# Substitutions in a minibinder against precorrin-2 dehydrogenase

The target was precorrin-2 dehydrogenase from *Haloquadratum walsbyi*.

Target sequence: MIPLYHDFTEEKVMIFGGGPVGARKARRFSSEAHVIVISPTFSKDSFGTASLVRAAPSPSDVHEWVTRADPTLIIAATGNDELNNSIADIAHDNELLLNRADRSKANSKENRALSTAYEVMTPATVEDGPIQVAVSTGGRSPALAKYLREQIETDIESAGAMATLTADLRAELRGRECSPSERRDAIRSVVRDPDVWKGLRTGENNARQEATRVIRNTMGGER

Starting binder sequence: DVIEKIAKMSPTELEFALFLLSMFKNGIAEEINFGGIPLSELSAEQIDELEEIFKKKIEEEKK

Folding the sequences together gives this model.
Amino acid sequence: MIPLYHDFTEEKVMIFGGGPVGARKARRFSSEAHVIVISPTFSKDSFGTASLVRAAPSPSDVHEWVTRADPTLIIAATGNDELNNSIADIAHDNELLLNRADRSKANSKENRALSTAYEVMTPATVEDGPIQVAVSTGGRSPALAKYLREQIETDIESAGAMATLTADLRAELRGRECSPSERRDAIRSVVRDPDVWKGLRTGENNARQEATRVIRNTMGGER
Amino acid sequence: DVIEKIAKMSPTELEFALFLLSMFKNGIAEEINFGGIPLSELSAEQIDELEEIFKKKIEEEKK
């Protein structure tokens, strides 16, 4: 299994199932994509900006609606195994991305034969601004995946702020007469400096002042 | 305000909106909540007007 990042900007996503799982997927994807959720009932959870369609489709209804809507991704998240299997077959036949959000224990079959190239996993992510980390155990240990995400969440605290700080500093250094390698080394030193991180995470010191000190020391006092 | 929201819609959003209006007009869906507005709160004339606005905007984007 090879991890890929997919840009869903301006893409269409159809979610079948309005339970807590469907709501979680809708929140995640509607931050970037155009999402509709189709279900006879809806959880009280937030669905983000998704459009909600109250309907109970048959497998033939699903085929027609998928063909007309032409989505990039279909999410099978109903409580009806037969319907979810039909959704999967339809996604395969139309070469659409498919997420089996109903795949807990009953769907451990190694080969559904029909959609392996287009079936995707959507593991939970840990995020801080533009930083995204996904952990997958290949479904072997959800508890381990959760534990590792919790550890990573602590480790990447304020990483988004570090990304912003170093992008700004890199732009400033491009306006100075320093070599690309000198700039690279200075920024690398900022990223690894404990006092810069302390400033970003606690505010007890000024992160930018600490980064300026690190740059000056790395560049040999040229500035 | 509704006109402002429509003006900001992408071609993909407009296509999805037309699909949703079709499902509602044909009685396929019992209710559609679109952008926080339940379509059942609109008259048939209002729904037809929205459909024409969306079609016109899609056509304008192609030119």
């Amino acid at each position: 299994m090879i991890p890929l990042y997919h840009d869903f900007t301006e893409e269409k996503v159809m979610i079948f199932g309005g339970g807590p799982v469907g709501a979680r997927k809708a929140r995640r994807f509607s931050s970037e994509a155009h999402v509709i959720v189709i279900s006879p009932t809806f959880s009280k959870d937030s669905f983000g900006t998704a459009s909600l369609v109250r309907a109970a489709p048959s497998p033939s209804d699903v085929h027609e609606w998928v063909t007309r809507a032409d989505p990039t991704l279909i999410i099978a998240a109903t409580g009806n195994d037969e319907l979810n299997n039909s959704i999967a077959d339809i996604a395969h036949d139309n070469e659409l991305l498919l997420n089996r959000a109903d795949r807990s224990k009953a769907n451990s079959k190694e080969n559904r034969a029909l959609s392996t190239a287009y079936e995707v996993m959507t593991p939970a992510t840990v995020e801080d601004g533009p930083i995204q980390v996904a952990v997958s155990t290949g479904g072997r240990s959800p508890a381990l995946a959760k534990y590792l995400r919790e550890q990573i969440e602590t480790d990447i605290e304020s990483a988004g702020a570090m990304a912003t700080l170093t992008a700004d500093l890199r732009a400033e250094l491009r306006g100075r007469e320093c070599s690309p390698s000198e700039r690279r080394d200075a920024i690398r030193s900022v990223v690894r400096d404990p006092d810069v991180w302390k400033g970003l995470r606690t505010g007890e010191n000024n992160a930018r002042q600490e980064a300026t000190r690190v740059i000056r020391n790395t560049m040999g006092g040229e500035r | 305000d509704v006109i402002e929201k429509i003006a900001k819609m992408s071609p993909t959003e407009l296509e999805f909106a037309l699909f949703l209006l079709s499902m509602f007009k044909n009685g396929i869906a019992e209710e559609i909540n679109f952008g926080g507005i339940p379509l059942s709160e609109l008259s048939a004339e209002q729904i037809d007007e929205l459909e024409e606005i969306f079609k016109k905007k899609i056509e304008e984007e192609k030119k």

Nothing was measured in the laboratory: all structures were modelled, and each effect was judged from the predicted interface.

## Glutamate in place of Phe19, glutamine in place of Glu31

Phe19, on the binder's second helix, lay against the target's Ile36, Trp65, Arg68 and Ala69. Glu31, on its first strand, paired through the backbone with the target's Arg54.

Predicted affinity fell, and the starting sequence remained the working design. Gln31 kept the pairing and added contact with Arg54. Glu19 formed a salt bridge with Arg68 but left the other residues, and that probably did not repay the lost hydrophobic surface.

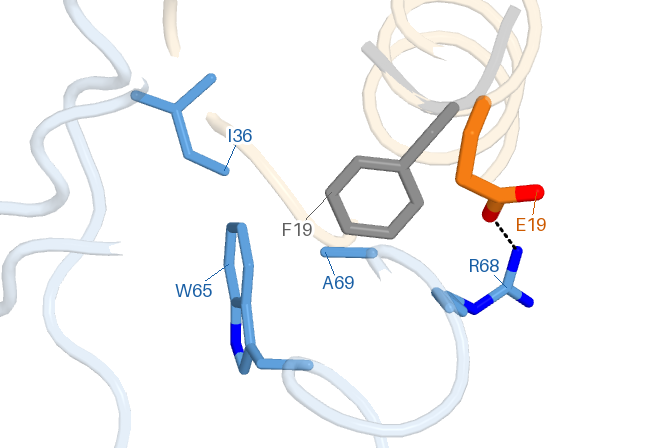
Glutamate (orange) in place of Phe19 (gray), with the target's Ile36, Trp65, Arg68 and Ala69 in blue. Throughout, dashed lines are the polar contacts of just the one model drawn; the text follows the consensus of the predictions, so the two can differ.

## Methionine in place of Glu13, arginine in place of Glu31

The binder's Glu13, on the second helix, rested on the target's His34, while Glu31 made its backbone bond to Arg54.

This design underperformed in silico. Met13 reached the target's Lys12 as well as His34. Arg31 paired with the target's Leu52 instead of Arg54 and bonded to the backbone of Ala50, and the binder's Ile32 lost the target's Val53. The strand seemed to have slipped, perhaps because the new arginine was repelled by Arg54.

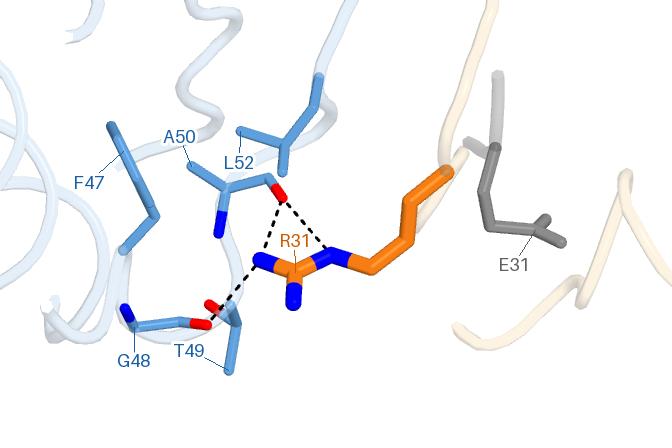
Arginine in place of Glu31, with the earlier binder superposed, near the target's Ala50 and Leu52.

## Leucine in place of Ala29, glutamine in place of Phe34

These loop residues flanked the binder's first strand. Ala29 only grazed the target's Val53, Arg54 and Ala55, and Phe34 brushed Ser51.

Predicted binding was greatly reduced. No reliable complex emerged, leaving no contacts to explain the loss or assign it to either substitution.

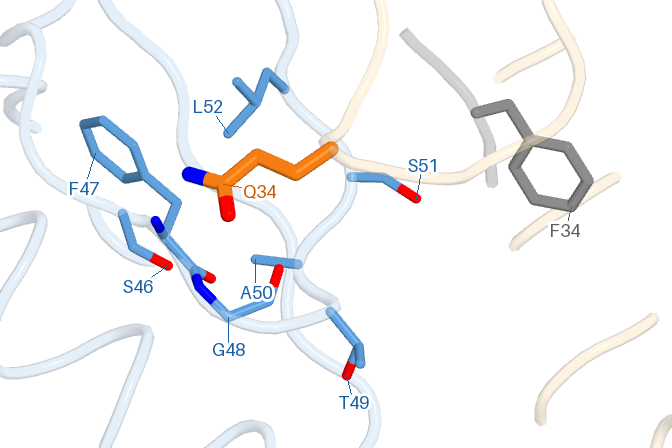
Glutamine in place of Phe34, superposed on the earlier pose, near the target's Ala50, Ser51 and Leu52.

## Serine in place of Thr12, phenylalanine in place of Ile28

Thr12, early in the binder's second helix, touched the target's Lys12 and His34. Ile28, in the loop after that helix, leaned on the target's Trp65.

Predicted affinity rose, and this became the working design. Ser12 made hydrogen bonds to the target's Glu10 and His34, and Phe28 stayed on Trp65. A smaller residue may have placed its hydroxyl more easily, and a flat ring may have suited the indole, but their contributions could not be separated.

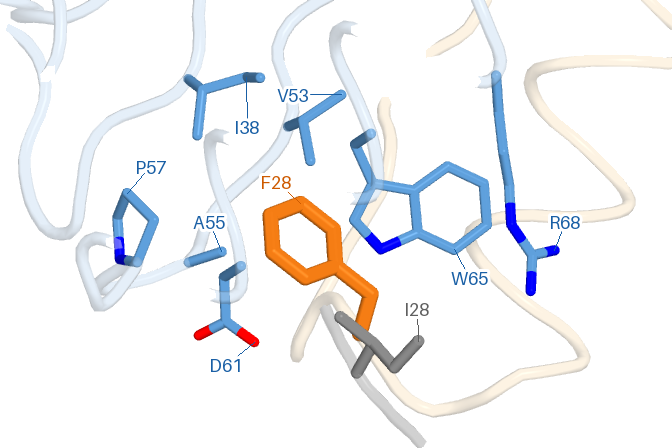
Phenylalanine in place of Ile28, near the target's Asp61, Trp65 and Arg68.

## Isoleucine in place of Leu20, valine in place of Phe28

The binder's helical Leu20 sat on the target's Ile36, and the new Phe28 on Trp65.

The pair was expected to reduce affinity and was dropped. Ile20 touched both Ile36 and Val53, and Val28 still reached Trp65, but the binder's Ser12 lost its hydrogen bonds. Branching close to the backbone may have disturbed the seating of the helix, and valine offered less surface than the ring.

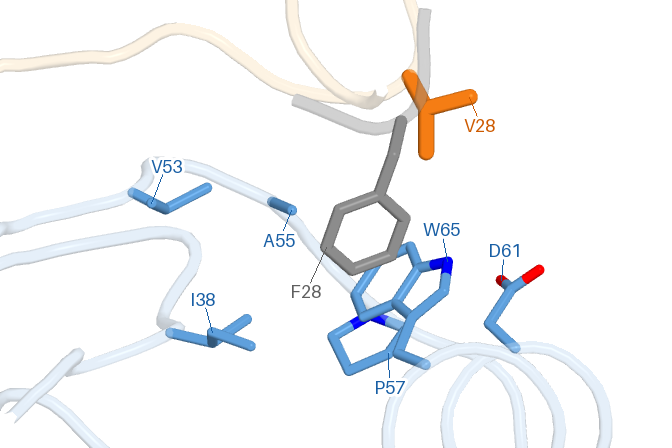
Valine in place of Phe28, near the target's Val53, Asp61 and Trp65.

## Tryptophan in place of Phe19, glutamine in place of Phe28

Both binder rings contacted the target's Trp65, with Phe19 also covering Arg68 and Ala69.

Predicted affinity fell sharply. The binder shifted, with Trp19 lying on the target's Glu64, Trp65 and Arg68, while Gln28 left Trp65 and merely skimmed Ala55. The hydrogen bonds of the binder's Ser12 disappeared too. Excess bulk at 19, a polar group at 28, or both could have displaced the helix.

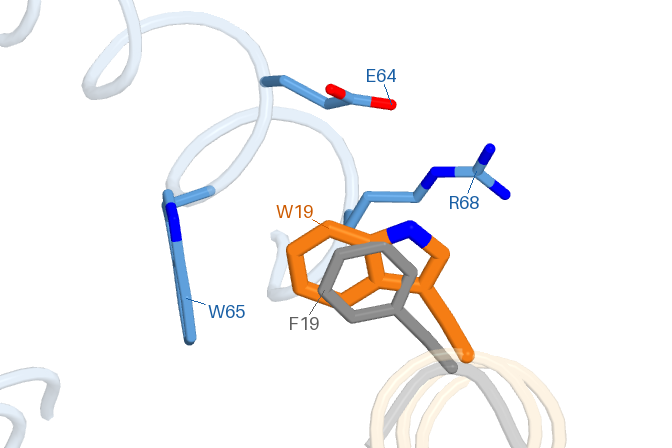
Tryptophan in place of Phe19, with the earlier binder superposed, beside the target's Glu64, Trp65 and Arg68.

## Glutamate in place of Ala29, leucine in place of Ile32

The binder's Ala29 lay lightly against the target's strand around Arg54, and Ile32, in the binder's own strand, contacted Val53.

The design badly underperformed in silico, with no dependable binding arrangement. Leucine favors strands less than isoleucine does, and this was another enlargement of Ala29 to fare poorly, but either explanation remained conjecture.

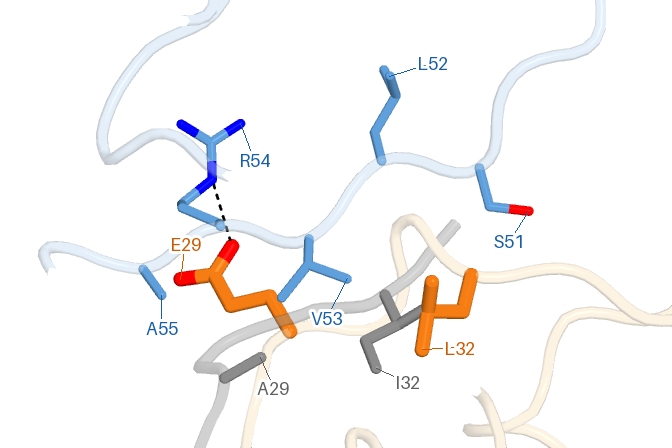
Leucine in place of Ile32 and glutamate in place of Ala29, along the target's strand from Ser51 to Ala55.

## Isoleucine in place of Phe16, valine in place of Leu20

Phe16 spanned the target's Lys12, His34 and Ile36. Leu20, a turn further along the binder's helix, shared Ile36.

Here predicted binding was much reduced. Ile16 retained the partners of the phenylalanine, whereas Val20 lost Ile36 and only brushed the target's Ser51 and Val53. The binder's Ser12 also lost its bond to His34. The contacts pointed to valine being too short, though both residues had shrunk together.

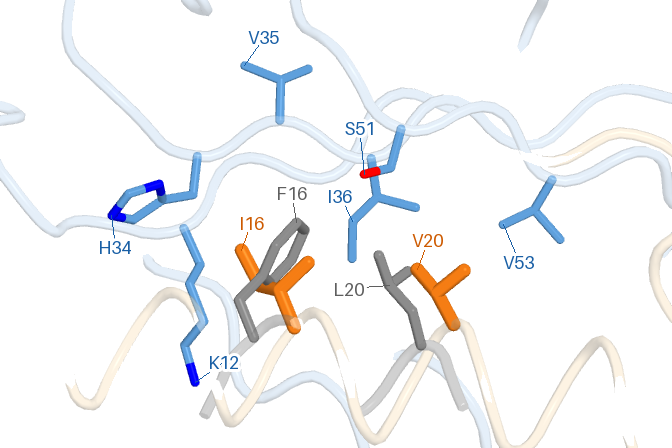
Isoleucine in place of Phe16 and valine in place of Leu20, near the target's Lys12, His34, Ile36 and Val53.

## Glutamine in place of Glu30

Glu30, in the binder's first strand, lay against the target's Arg54 and bonded to it backbone to backbone.

Predicted binding was essentially unchanged, so the working design kept glutamate. Gln30 preserved the same interactions, suggesting that the backbone mattered here more than the charge.

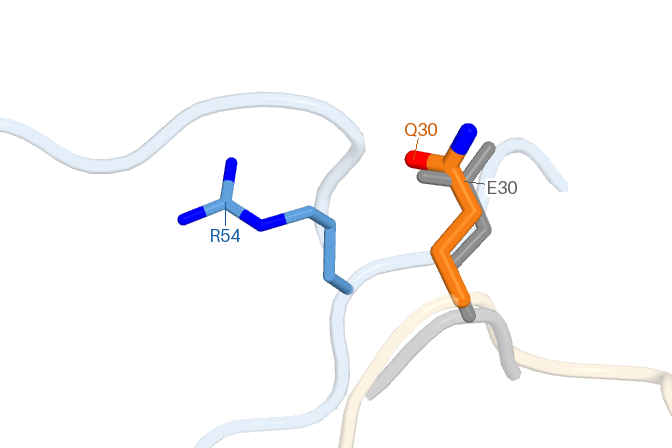
Glutamine in place of Glu30, beside the target's Arg54.

## Aspartate in place of Leu20, arginine in place of Glu31

The binder's Leu20 covered the target's Ile36, and Glu31 was paired with Arg54.

A steep fall in predicted affinity followed, and the binder could not be placed with confidence. Burying a carboxylate against Ile36 would be costly, and arginine would bring like charge close to Arg54. Either might have been enough.

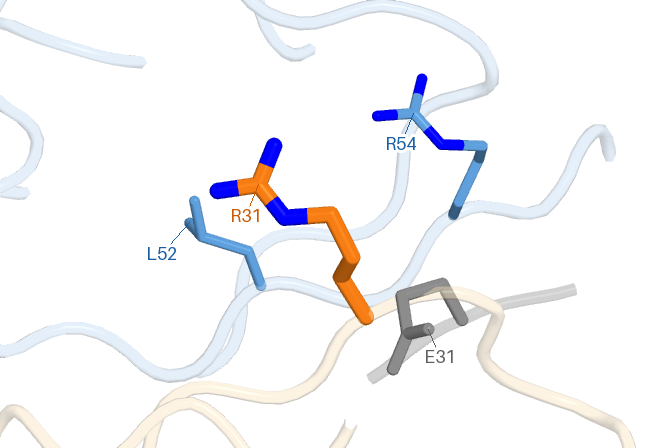
Arginine in place of Glu31, near the target's Leu52 and Arg54.

## Tyrosine in place of Met23

Met23 extended from the binder's second helix onto the target's Trp65.

Predicted affinity held about level, and tyrosine was not carried forward. Tyr23 touched Trp65 and Arg68 and hydrogen-bonded to the Trp65 backbone. However, the binder's Phe19 lost Trp65 and its Leu20 lost Ile36, so the ring apparently gained contacts at its neighbors' expense.

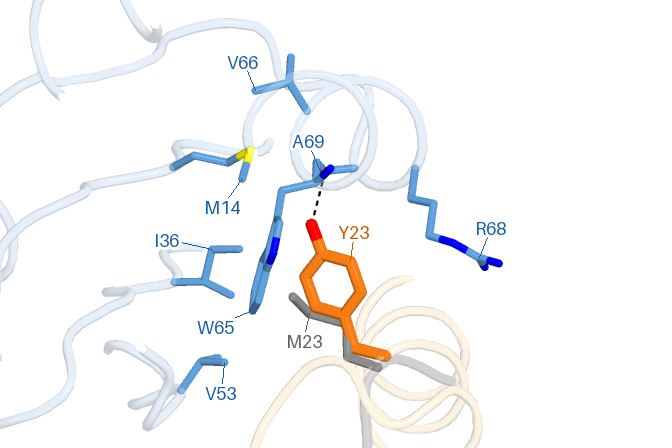
Tyrosine in place of Met23, near the target's Ile36, Trp65, Arg68 and Ala69.

## Isoleucine in place of Leu20

This time the binder's Leu20, resting on the target's Ile36, was changed alone.

The design underperformed the working design in silico. Ile20 still met Ile36, but the binder's Ser12 lost its bond to the target's His34, as it had whenever isoleucine or valine occupied position 20. Since leucine and isoleucine are isomers, shape was the likely cause, perhaps through a small adjustment of the helix.

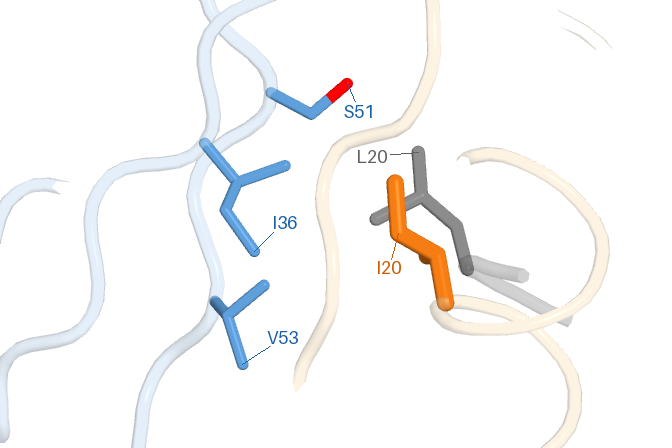
Isoleucine in place of Leu20, near the target's Ile36, Ser51 and Val53.

## Aspartate in place of Glu13, proline in place of Glu30

The binder's Glu13 touched the target's His34, and Glu30 helped pair the strand with Arg54.

These substitutions were expected to reduce affinity severely, and they yielded no credible complex. Proline lacks an amide hydrogen and restricts the backbone, so it plausibly broke the pairing that glutamine had preserved. Aspartate, a poor helix former, may have contributed.

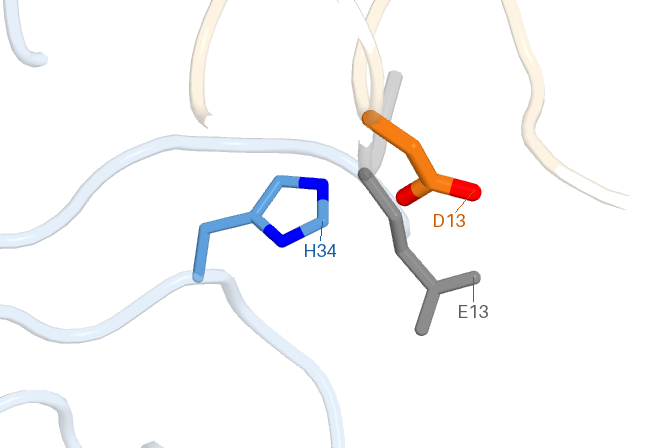
Aspartate in place of Glu13, beside the target's His34.

## Tyrosine in place of Phe16, asparagine in place of Glu31

The binder's Phe16 lay over the target's Lys12, His34 and Ile36, while Glu31 held the strand to Arg54.

Predicted affinity dropped a long way, and the position of the binder became uncertain. The added hydroxyl may have lacked room or a partner, and asparagine may have weakened the strand, but there were no trustworthy contacts to decide between them.

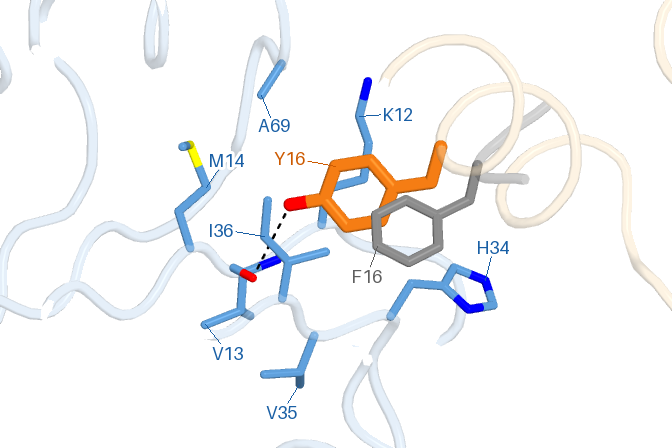
Tyrosine in place of Phe16, near the target's Lys12, Met14, His34 and Ile36.

## Glutamate in place of Asn26

Asn26, at the end of the binder's second helix, scarcely reached the target's Arg68.

Predicted binding was improved, and Glu26 entered the working design. It formed a salt bridge with Arg68, the probable source of the gain. Unlike glutamate at 19, it engaged that arginine without sacrificing a hydrophobic contact.

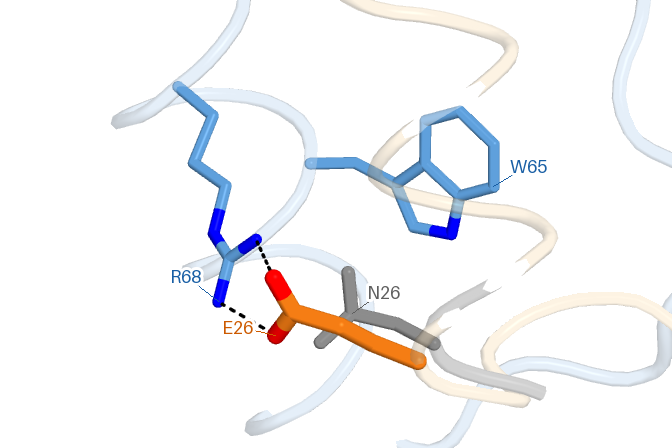
Glutamate in place of Asn26, near the target's Trp65 and Arg68.

## Isoleucine in place of Phe16, threonine in place of Phe34

The binder's Phe16 contacted the target's Lys12, His34 and Ile36, whereas Phe34, just past the strand, hardly touched Ser51.

This combination outperformed the working design in silico and replaced it. Ile16 kept the same partners, and Thr34 settled against Ser51 with a hydrogen bond. The binder's Leu20 gained the target's Trp65, Phe28 gained Asp61, and Glu31 lay closer against Arg54, although Glu13 left His34.

Threonine plausibly secured the end of the strand, but neither substitution was isolated. The result did suggest that the earlier loss with Ile16 owed much to its companion, Val20.

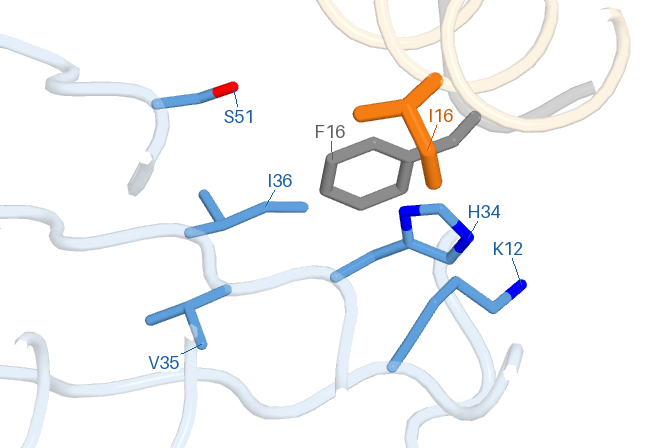
Isoleucine in place of Phe16, near the target's Lys12, His34 and Ile36.

## Valine in place of Ile16, leucine in place of Phe28

The binder's Ile16 touched the target's Lys12, His34 and Ile36, and Phe28 now spread across Asp61, Glu64 and Trp65.

With this pair, predicted affinity fell. Val16 no longer reached His34, and Leu28 made only glancing contact around Trp65. The binder's Leu20 also lost Ile36, and Ser12 lost its bond to His34. Both smaller side chains probably left their sites underfilled.

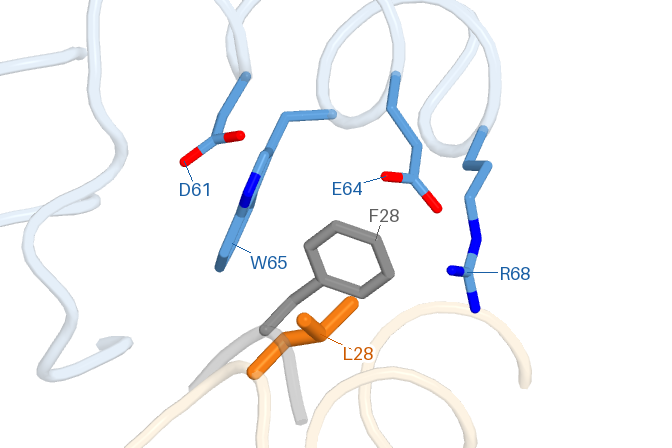
Leucine in place of Phe28, near the target's Asp61, Glu64, Trp65 and Arg68.

## Leucine in place of Phe19

The binder's Phe19 still lay on the target's Trp65, Arg68 and Ala69.

Predicted binding was about the same, and phenylalanine stayed. Leu19 kept Arg68 and Ala69 but lost Trp65, and the binder's Ser12 lost its bond to His34. In apparent compensation, the binder's Leu20, Ser22 and Met23 picked up the target's Val53, Arg68 and Glu64, respectively. The site seemed to need hydrophobic bulk more than an aromatic ring.

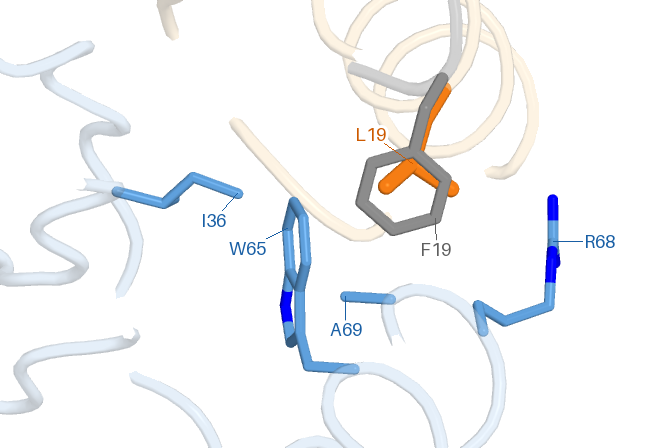
Leucine in place of Phe19, near the target's Ile36, Trp65, Arg68 and Ala69.

## The final design and what the predictions favored

The best design carried serine in place of Thr12, isoleucine in place of Phe16, glutamate in place of Asn26, phenylalanine in place of Ile28 and threonine in place of Phe34. Its interface was confidently modelled, and it far outperformed the start in silico.

Final binder sequence: DVIEKIAKMSPSELEIALFLLSMFKEGFAEEINTGGIPLSELSAEQIDELEEIFKKKIEEEKK

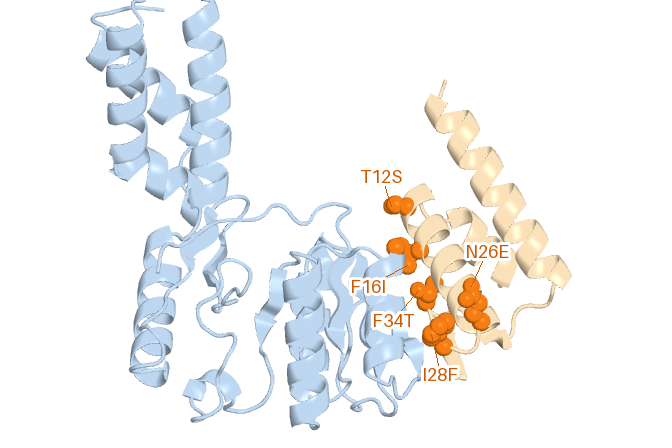
The final complex, with the target pale blue, the binder pale orange and the substituted side chains as orange spheres.

The predictions favored a hydrophobic helix face across the target's Ile36 and Trp65. That meant isoleucine or phenylalanine at binder position 16, leucine specifically at 20, phenylalanine or leucine at 19, and methionine or tyrosine at 23, with phenylalanine at 28 in the following loop.

Beside the helix, binder residues 30 to 33 paired with the target's strand from Leu52 to Arg54. Position 30 accepted glutamate or glutamine, Glu31 ended in a salt bridge with Arg54, and Ile32 covered Val53. Around the rim, the favored residues were polar: serine at 12 for the target's Glu10 and His34, glutamate at 26 for Arg68, and threonine at 34 for Ser51.

The predictions argued against isoleucine, valine or charge at 20, glutamate or tryptophan at 19, smaller residues at 28, larger ones at 29, proline in the strand, and replacing Glu31. Of these warnings, only isoleucine at 20 was tested alone; the rest came from paired substitutions and were less certain.